A phenylalanine on one of the target's strands is the most distinctive feature of this site, with a tryptophan, an arginine and an aspartate among its neighbors. The target is a cupin 2 conserved barrel domain-containing protein from an unclassified Chloroflexota bacterium, and the binder is a nanobody. Every structure here is modelled, and every change in binding is a computer model's forecast, not something anyone observed.

Target sequence: MPGLMKKNLDAPDETMSYPDGSRAQMLALGESFVARSTLLPGWSWDTQVRRYGGGPSCPMTHREYVVSGRIRYVFDDGSEAEAQPGDHLLIPPGHRGAVIGGEPCVLLDW

Starting nanobody sequence: QVQLVESGGGLVQVGGSLRLSCVVSGSIFSFQKVGWYRQAPGKRREMVADIDRYNKITYAGSVKGRFTISRDNAKKTSYLQMNNVKPEDTGVYYCRLDTDFEYWGQGTQVTVSS

A model of the two together, with the target as the first chain:
């Protein structure tokens, strides 16, 4: 085999949980990684991260794909963008997310 | 439980070299941004270098060309290679890991002597 590695996000290497029950399930595959975030209605950076000691915005670049649900991003410069299922995103540092609507938002991140 | 442990600090002569290490446990290292900060007596803690999850590196202007940050994901370790050190490089060097939250090590002292 040419070095096949297989893992499943339902058996993650690490799970990060938010106070509202939202979570990110994470895997490492050699030098690469992937996460699946399940963000419940009402989830936002402000309510689930900043309120609990995180910074005013996320300092990391994200590459994301929206599997289901909808999410709004507000950036440090005041600009905004909404994302919907099927969107591929390259998100610069300085963003704050908020789930839109009554459905969970499911994201892949790598 | 996320933990960061720095090592490799000590006394170094002006113009000399020193390598700092930061071992990280309790988190997927390759997923995270790791950085080195320093604090001299009476001064604010300042960024020295960081390396993000995609291996993009940023240096403070005062160390660019002299310091090199790197990471070994298999060992969950970040390195800071300090070359051609100057007296102003004296201080406590801290490792920082960024997730949704920030985590800090306890620091390692670097003292540059003439």
């Amino acid at each position: 085999m040419p070095g096949l590695m297989k893992k499943n996000l339902d058996a993650p290497d690490e799970t990060m949980s938010y106070p509202d029950g939202s979570r990110a399930q994470m895997l490492a595959l050699g030098e690469s990684f992937v996460a699946r975030s399940t963000l419940l209605p009402g989830w936002s950076w402000d309510t689930q991260v900043r309120r609990y000691g995180g910074g005013p915005s996320c300092p990391m670049t994200h590459r994301e794909y929206v599997v289901s649900g909808r999410i709004r991003y507000v950036f440090d410069d005041g600009s905004e963008a909404e994302a919907q299922p099927g969107d591929h995103l390259l998100i610069p540092p300085g963003h704050r997310g908020a789930v839109i609507g009554g459905e969970p938002c499911v994201l892949l991140d790598w | 439980q996320v933990q960061l442990v720095e090592s490799g600090g000590g006394l170094v002569q002006v113009g000399g070299s020193l390598r700092l290490s930061c071992v990280v446990s309790g988190s997927i290292f390759s997923f995270q941004k790791v950085g080195w900060y320093r604090q001299a007596p009476g001064k604010r803690r300042e960024m020295v270098a960081d390396i993000d999850r995609y291996n993009k590196i940023t240096y403070a202007g005062s160390v660019k060309g002299r310091f090199t940050i790197s990471r070994d994901n298999a060992k969950k370790t970040s390195y800071l290679q300090m070359n051609n050190v100057k007296p102003e490089d004296t201080g406590v060097y801290y490792c920082r890991l960024d997730t949704d939250f920030e985590y800090w090590g306890q620091g390692t002292q670097v003292t540059v002597s003439s």

Residue numbers simply count along each chain. The phenylalanine is the target's Phe33. In the starting model, the nanobody's Phe31 (CDR1), Arg53 and Tyr54 (both CDR2) all touch it, while Asp100 and Phe101 (CDR3) reach a separate patch around the target's Tyr18 and Val49. Every mutation below is in the nanobody, and each step is compared with the parent sequence, the best design up to that point.

Step 1 combined R53W in CDR2 with D100I in CDR3, and the pair is predicted to bind far worse. In the parent sequence, Arg53 lay against the target's Phe33 and formed a salt bridge with its Asp109, while Asp100 hydrogen-bonded to Tyr18. The model could not place either new side chain with confidence. Neither tryptophan nor isoleucine can replace a charge, which may be part of the problem. The parent sequence stayed as it was.

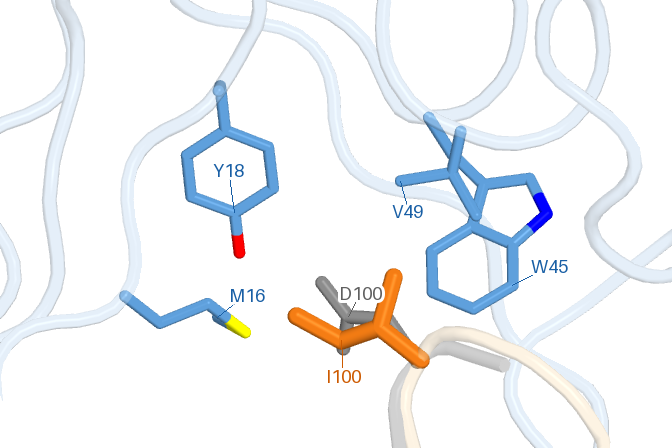
D100I, with the old side chain in gray, the new one in orange and the target's Met16, Tyr18, Trp45 and Val49 in blue. Dashes in these pictures mark polar contacts in a single prediction; some don't hold up in repeat predictions, and the text doesn't count them.

Step 2 tried F31M with Y54W, and came out behind in the prediction, though with some doubt. Met31 kept only a slight touch on the target's Phe33 and lost Met26. Trp54 still met Thr61 and Arg63, but gave up Phe33, Trp110 and the hydrogen bond to Trp110's backbone. The larger aromatic ring apparently did not make up for these losses. The parent sequence was kept.

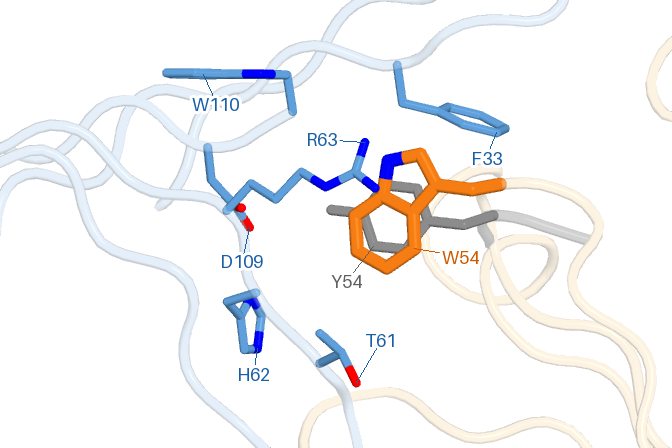
Y54W, shown with the target's Phe33, Thr61, His62, Arg63, Asp109 and Trp110.

Step 3 joined R53Y to F101Y, and the double mutant is a far poorer predicted binder. Tyrosine at 53 is uncharged, so it cannot form Arg53's salt bridge with the target's Asp109, a likely part of the cost. Phe101 had been resting against Val49, Tyr52, Gly53 and Gly54. Its replacement adds only a hydroxyl, but no reliable placement emerged for either residue, so the contacts cannot divide the blame. The mutations were dropped.

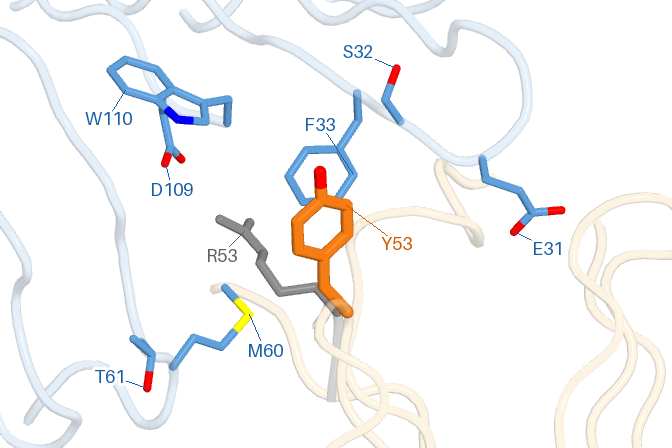
R53Y laid onto the earlier design's pose, near the target's Glu31, Ser32, Phe33, Met60, Thr61, Asp109 and Trp110.

Step 4 put R53S together with F101L, and was computed to be strongly unfavorable. Serine is small and neutral, so it offers neither the reach nor the charge that Arg53 brought to the target's Phe33 and Asp109. Leu101 stays greasy but loses the aromatic ring. The model again gave no dependable position for the new side chains, and the parent sequence went forward unchanged.

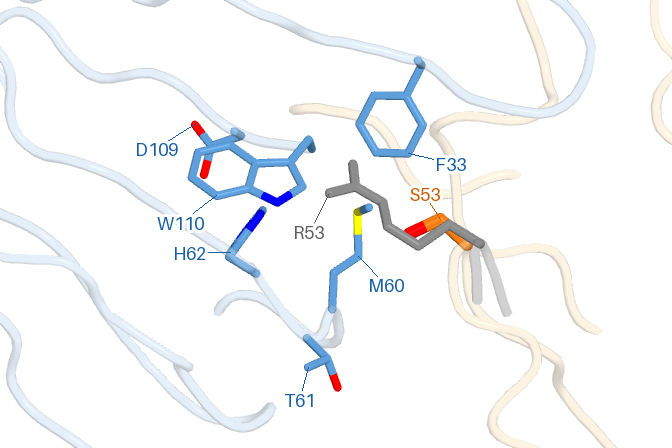
R53S, with the target's Phe33, Met60, Thr61, His62, Asp109 and Trp110.

Step 5 introduced two positive charges, F31R and Y54K, and is predicted to bind far worse. Phe31 had covered the target's Met26 and Phe33. Tyr54 had touched Phe33, Thr61, Arg63 and Trp110. A lysine at 54 would sit in the neighborhood of the target's Arg63, so repulsion between like charges is a plausible cause, although the modelled placement was too uncertain to show it. The parent sequence held.

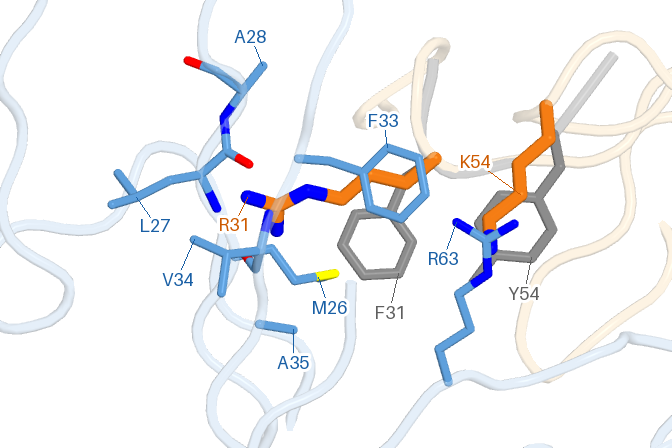
F31R and Y54K laid onto the earlier design's pose, near the target's Met26, Leu27, Ala28, Phe33, Val34, Ala35 and Arg63.

Step 6 paired F31L with D100V, and came out behind in the prediction. Leu31 kept both of Phe31's partners, the target's Met26 and Phe33. Val100 still touched Met16, Tyr18 and Val49, but lost Trp45 and the hydrogen bond to Tyr18. The contacts therefore point toward position 100, where valine has no polar group to offer, though the two mutations were not separated. The parent sequence remained.

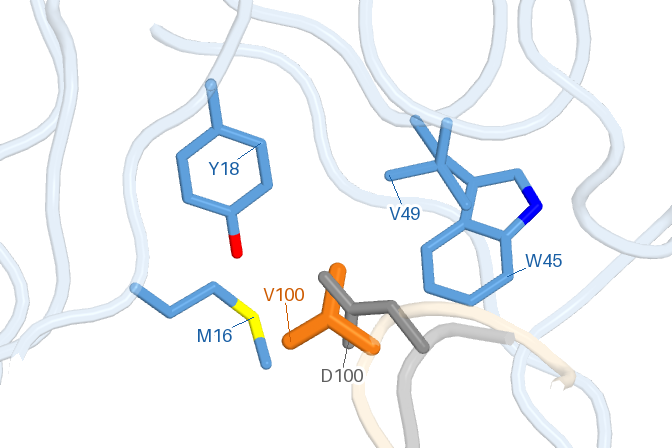
D100V, with the target's Met16, Tyr18, Trp45 and Val49.

Step 7 placed tryptophan at both positions, F31W and D100W, and the result is a poorer predicted binder. On paper little was lost: Trp31 added the target's Ala35 and Asp109 to its contacts, and Trp100 kept all of Asp100's, including the hydrogen bond to Tyr18. The contacts do not explain the outcome. Neither mutation was carried forward.

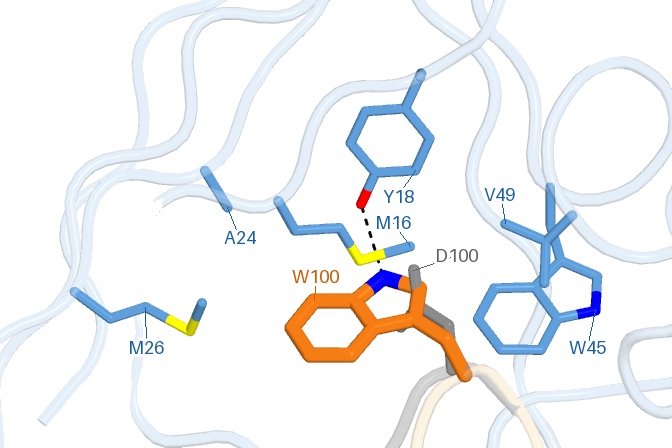
D100W, with the target's Met16, Tyr18, Ala24, Met26, Trp45 and Val49.

Step 8 tested F31R with Y54F, and was computed to be unfavorable. Arg31 kept the target's Met26 and Phe33 and gained a salt bridge with Asp109, a residue already paired with the nanobody's Arg53. Phe54 lacks tyrosine's hydroxyl, and with it went the hydrogen bond to Trp110's backbone, along with contact to Phe33 and Trp110. That loss may have outweighed the new charge pairing. The parent sequence stood.

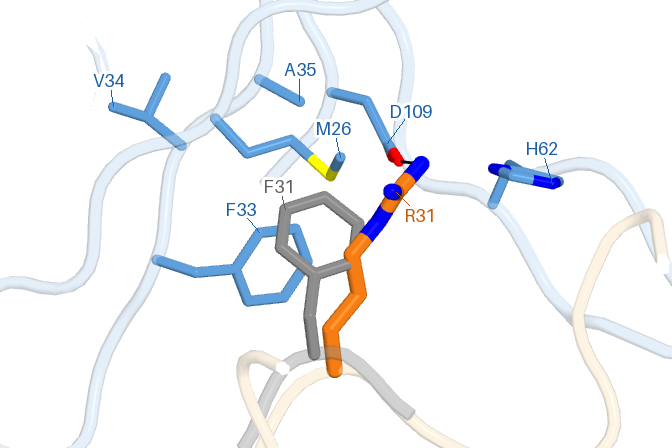
F31R, with the target's Met26, Phe33, Val34, Ala35, His62 and Asp109.

Step 9 made two changes within CDR1, I28L and F31V, and the prediction barely moved. Leu28 kept its backbone hydrogen bond to the target's Glu14 and picked up contact with Glu14, Met26 and Leu27. Val31, smaller than phenylalanine, let go of Met26 but held Phe33. Gains at one position may have balanced losses at the other. With no improvement to adopt, the parent sequence was retained.

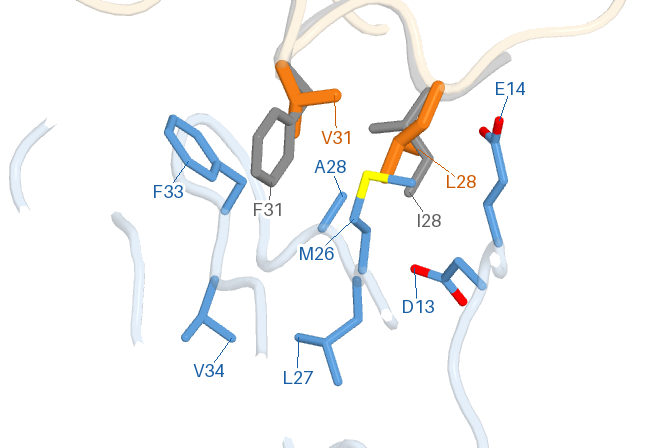
I28L and F31V, with the target's Asp13, Glu14, Met26, Leu27, Ala28, Phe33 and Val34.

Step 10 altered neighboring CDR3 residues, D100S and F101K, and is predicted to bind far worse. Phe101 had lain against the target's Val49 and Tyr52 and the two glycines beside them. Lysine puts a charge where an aromatic ring had been, a probable source of trouble. Serine is still polar, but the model settled on no clear arrangement for either side chain. Both mutations were set aside.

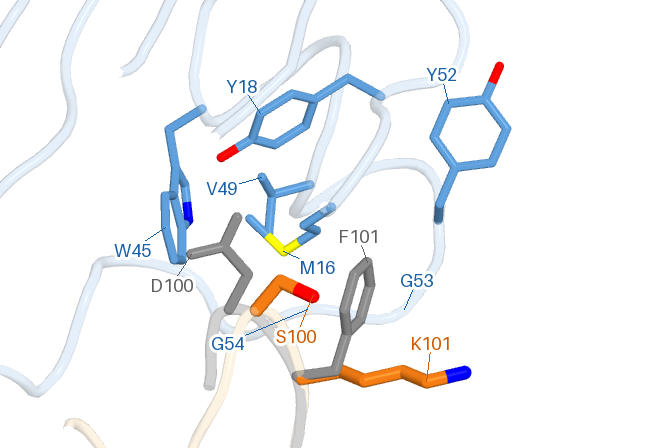
D100S and F101K laid onto the earlier design's pose, near the target's Met16, Tyr18, Trp45, Val49, Tyr52, Gly53 and Gly54.

Step 11 combined I28W with Y54L, and the pair falls far behind in the prediction. Leucine has neither the ring nor the hydroxyl that let Tyr54 contact the target's Phe33 and bond to Trp110's backbone, which probably hurt. What Trp28 did near Glu14 cannot be read from so uncertain a model. The parent sequence continued.

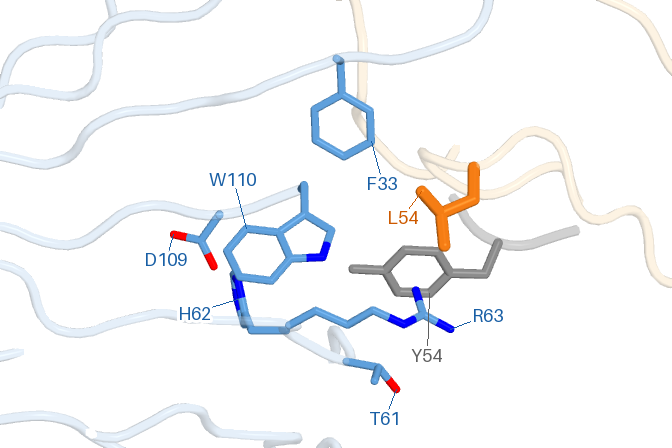
Y54L, with the target's Phe33, Thr61, His62, Arg63, Asp109 and Trp110.

Step 12 brought in two tyrosines, I28Y and D100Y, and is a poorer predicted binder. Tyr28 kept the backbone hydrogen bond to the target's Glu14 and gained contact with Glu14, Met16 and Met26. Tyr100 reached further, to Cys58 and Met60, with a new backbone-to-backbone hydrogen bond to Gly55, but lost the bond to Tyr18. More contact did not mean a better score; the lost bond is one possible reason. Neither tyrosine was kept.

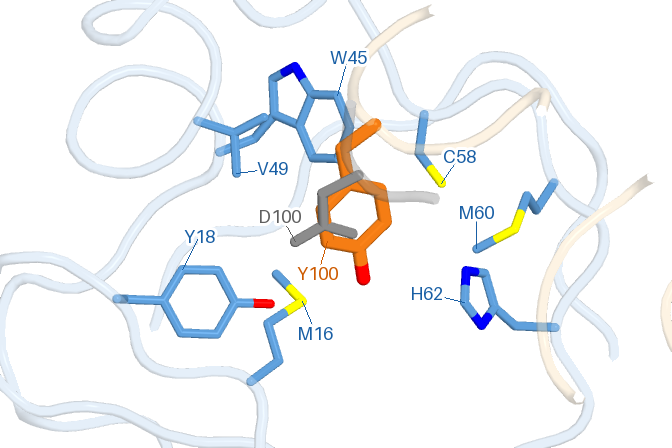
D100Y, with the target's Met16, Tyr18, Trp45, Val49, Cys58, Met60 and His62.

Step 13 matched F31W with Y54D, and was computed to be unfavorable. Trp31 again spread over the target's Met26, Phe33, Ala35 and Asp109. Asp54 formed a salt bridge with Arg63 but gave up tyrosine's other contacts, and the nanobody's Arg53 exchanged its salt bridge with Asp109 for a hydrogen bond to Thr61's backbone. One charge pairing was gained and another lost, with aromatic contact gone as well, which fits the decline. The parent sequence was unchanged.

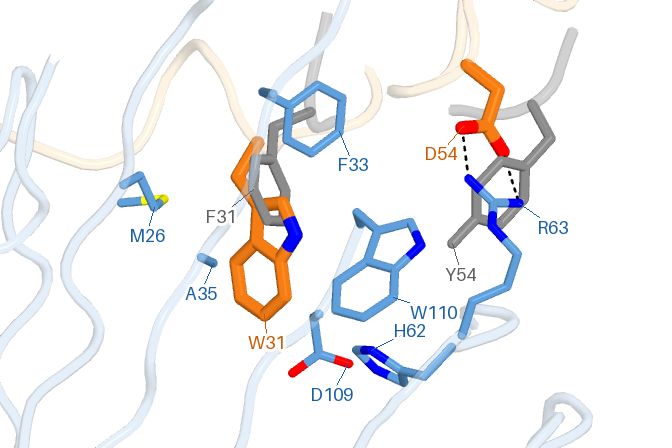
F31W and Y54D, with the target's Met26, Phe33, Ala35, His62, Arg63, Asp109 and Trp110.

Step 14 tried R53H with F101T, and is predicted to bind far worse. Histidine is shorter than arginine and often uncharged, so it is a weak stand-in beside the target's Asp109. Threonine is much smaller than the phenylalanine that had covered Val49 and Tyr52. Those differences may explain the drop, but the model gave no firm placement to confirm it. The parent sequence survived.

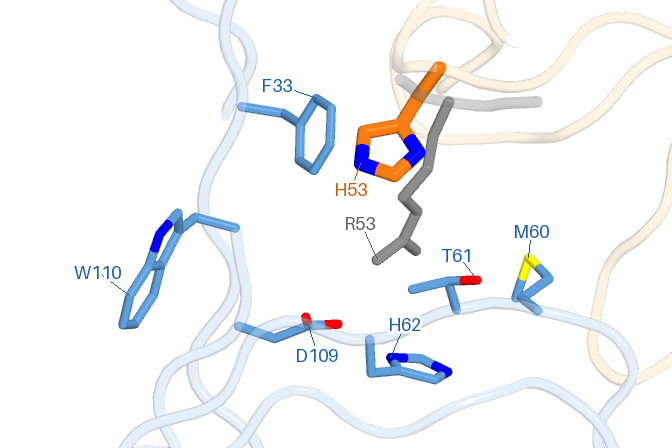
R53H laid onto the earlier design's pose, near the target's Phe33, Met60, Thr61, His62, Asp109 and Trp110.

Step 15 changed two CDR3 residues that had hardly met the target, D98T and T99Y, and comes out ahead in the prediction. Thr98 still only grazed Pro59 and Met60. Tyr99, by contrast, lay against the target's Met16, Met26 and His62 and hydrogen-bonded to Asp109. The nanobody's Lys33 and Arg53 also gained hydrogen bonds, to the backbones of Pro59 and Thr61, while Phe101 let go of the two glycines. Tyr99's size and hydroxyl are the likeliest source of the gain, though D98T was not tested apart. Both mutations entered the parent sequence.

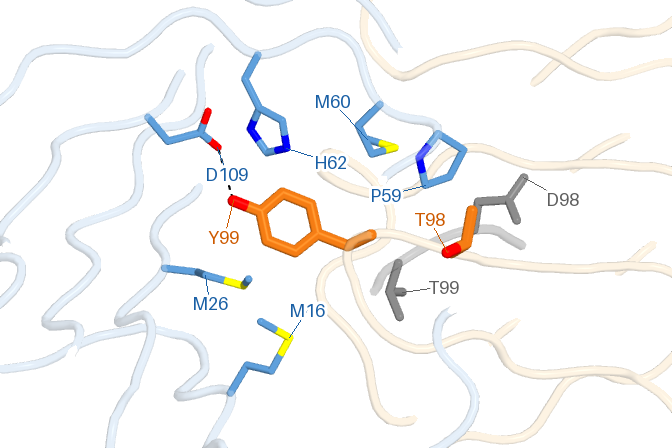
T99Y and D98T, with the target's Met16, Met26, Pro59, Met60, His62 and Asp109.

Step 16 took this new parent sequence and added D52L and R53K in CDR2, which is predicted to bind worse. Residue 52 made only marginal contact before and after. Lys53 kept the target's Phe33 but lost Met60, the hydrogen bond to Thr61's backbone and the salt bridge with Asp109, and it came near the like-charged Arg63. Keeping the positive charge was evidently not enough. The parent sequence from step 15 stayed.

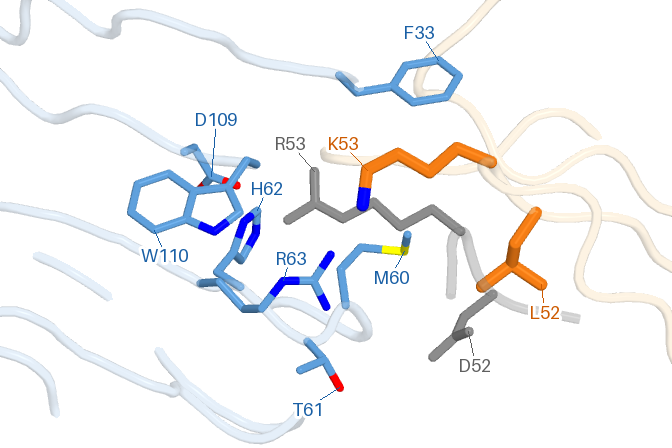
R53K and D52L, with the target's Phe33, Met60, Thr61, His62, Arg63, Asp109 and Trp110.

Step 17 coupled Q32Y in CDR1 with D100S in CDR3, and is a better predicted binder. Gln32 had no steady partner; Tyr32 hydrogen-bonded to the target's Glu14 and lay against it. Ser100 kept every contact Asp100 had made, including the hydrogen bond to Tyr18. A few contacts from Ile28 and Phe101 disappeared. The new contacts favor Tyr32 as the main contributor, but the pair was never split. Both mutations joined the parent sequence.

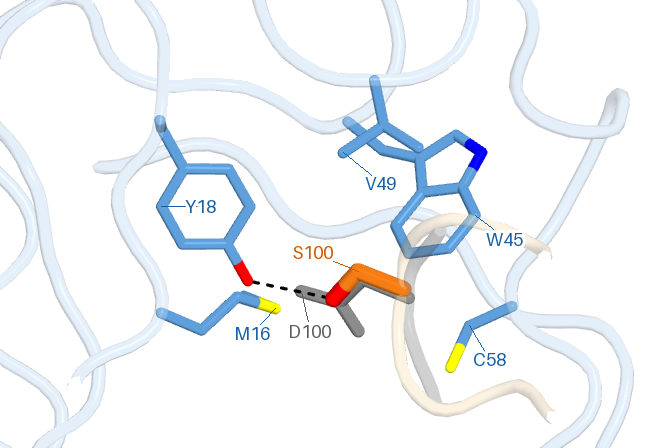
D100S, with the target's Met16, Tyr18, Trp45, Val49 and Cys58.

Step 18 changed adjacent CDR1 residues, S30V and F31L, and was computed to be favorable. Val30 settled against the target's Ala28, Glu31 and Phe33, where Ser30 had made only glancing contact. Leu31 held Met26 and Phe33 but gave up Val34, Ala35 and Asp109. The nanobody's Asn73 also hydrogen-bonded to Glu31. Added greasy contact from Val30 may have more than covered what Leu31 lost. Both mutations were adopted.

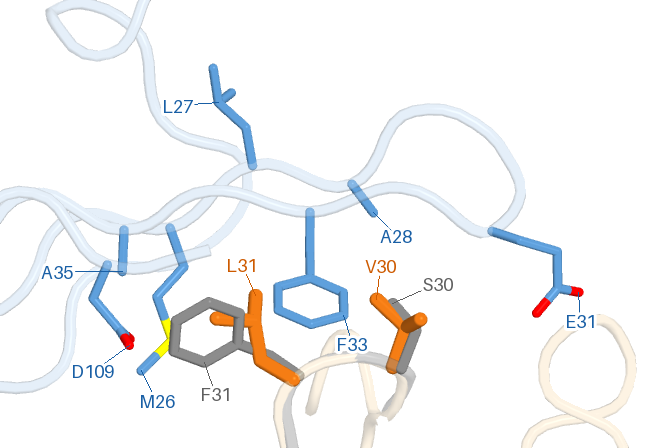
F31L and S30V, with the target's Met26, Leu27, Ala28, Glu31, Phe33, Ala35 and Asp109.

That makes the step 18 design the best overall, and it is predicted to bind far better than the starting nanobody. It carries S30V, F31L, Q32Y, D98T, T99Y and D100S.

Final nanobody sequence: QVQLVESGGGLVQVGGSLRLSCVVSGSIFVLYKVGWYRQAPGKRREMVADIDRYNKITYAGSVKGRFTISRDNAKKTSYLQMNNVKPEDTGVYYCRLTYSFEYWGQGTQVTVSS

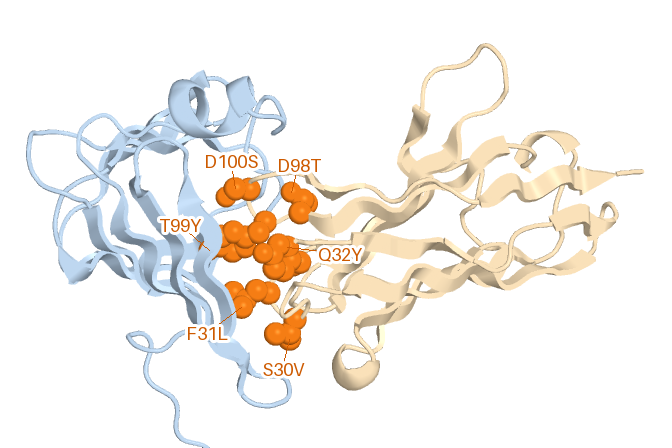
The whole final complex, with the target in pale blue, the nanobody in pale orange and the side chains that differ from the start as orange spheres.

For this target, the predictions favor keeping arginine at position 53. It lies against the target's Phe33 and pairs with Asp109, and tryptophan, tyrosine, serine, histidine and lysine all did worse there, though always alongside a second mutation. Tyrosine at 54 deserves the same caution: its ring and hydroxyl serve Phe33 and Trp110, and no step that replaced it was predicted to help.

In CDR3, position 99 suits a tyrosine that can reach Met16, Met26 and His62 and bond to Asp109. Position 100 seems to want a small polar side chain facing Tyr18. Serine appeared in one failed pair and one successful one, while isoleucine, valine, tryptophan and tyrosine appeared only in pairs that lost. Position 101 is best left as phenylalanine, since every pair that changed it fell far behind, although its partners may share the blame.

CDR1 is more forgiving. Position 31 needs a greasy side chain against Met26 and Phe33, and leucine is enough in the final setting; arginine and tryptophan did not help. Valine at 30 and tyrosine at 32 add contact with Phe33 and Glu14, respectively. At 28, leucine was tolerated, while the pairs containing an aromatic residue did worse.

Above all, avoid giving up the partners of Asp109, Trp110 and Tyr18 for sheer bulk: several larger side chains touched more of the target and were still predicted to bind worse.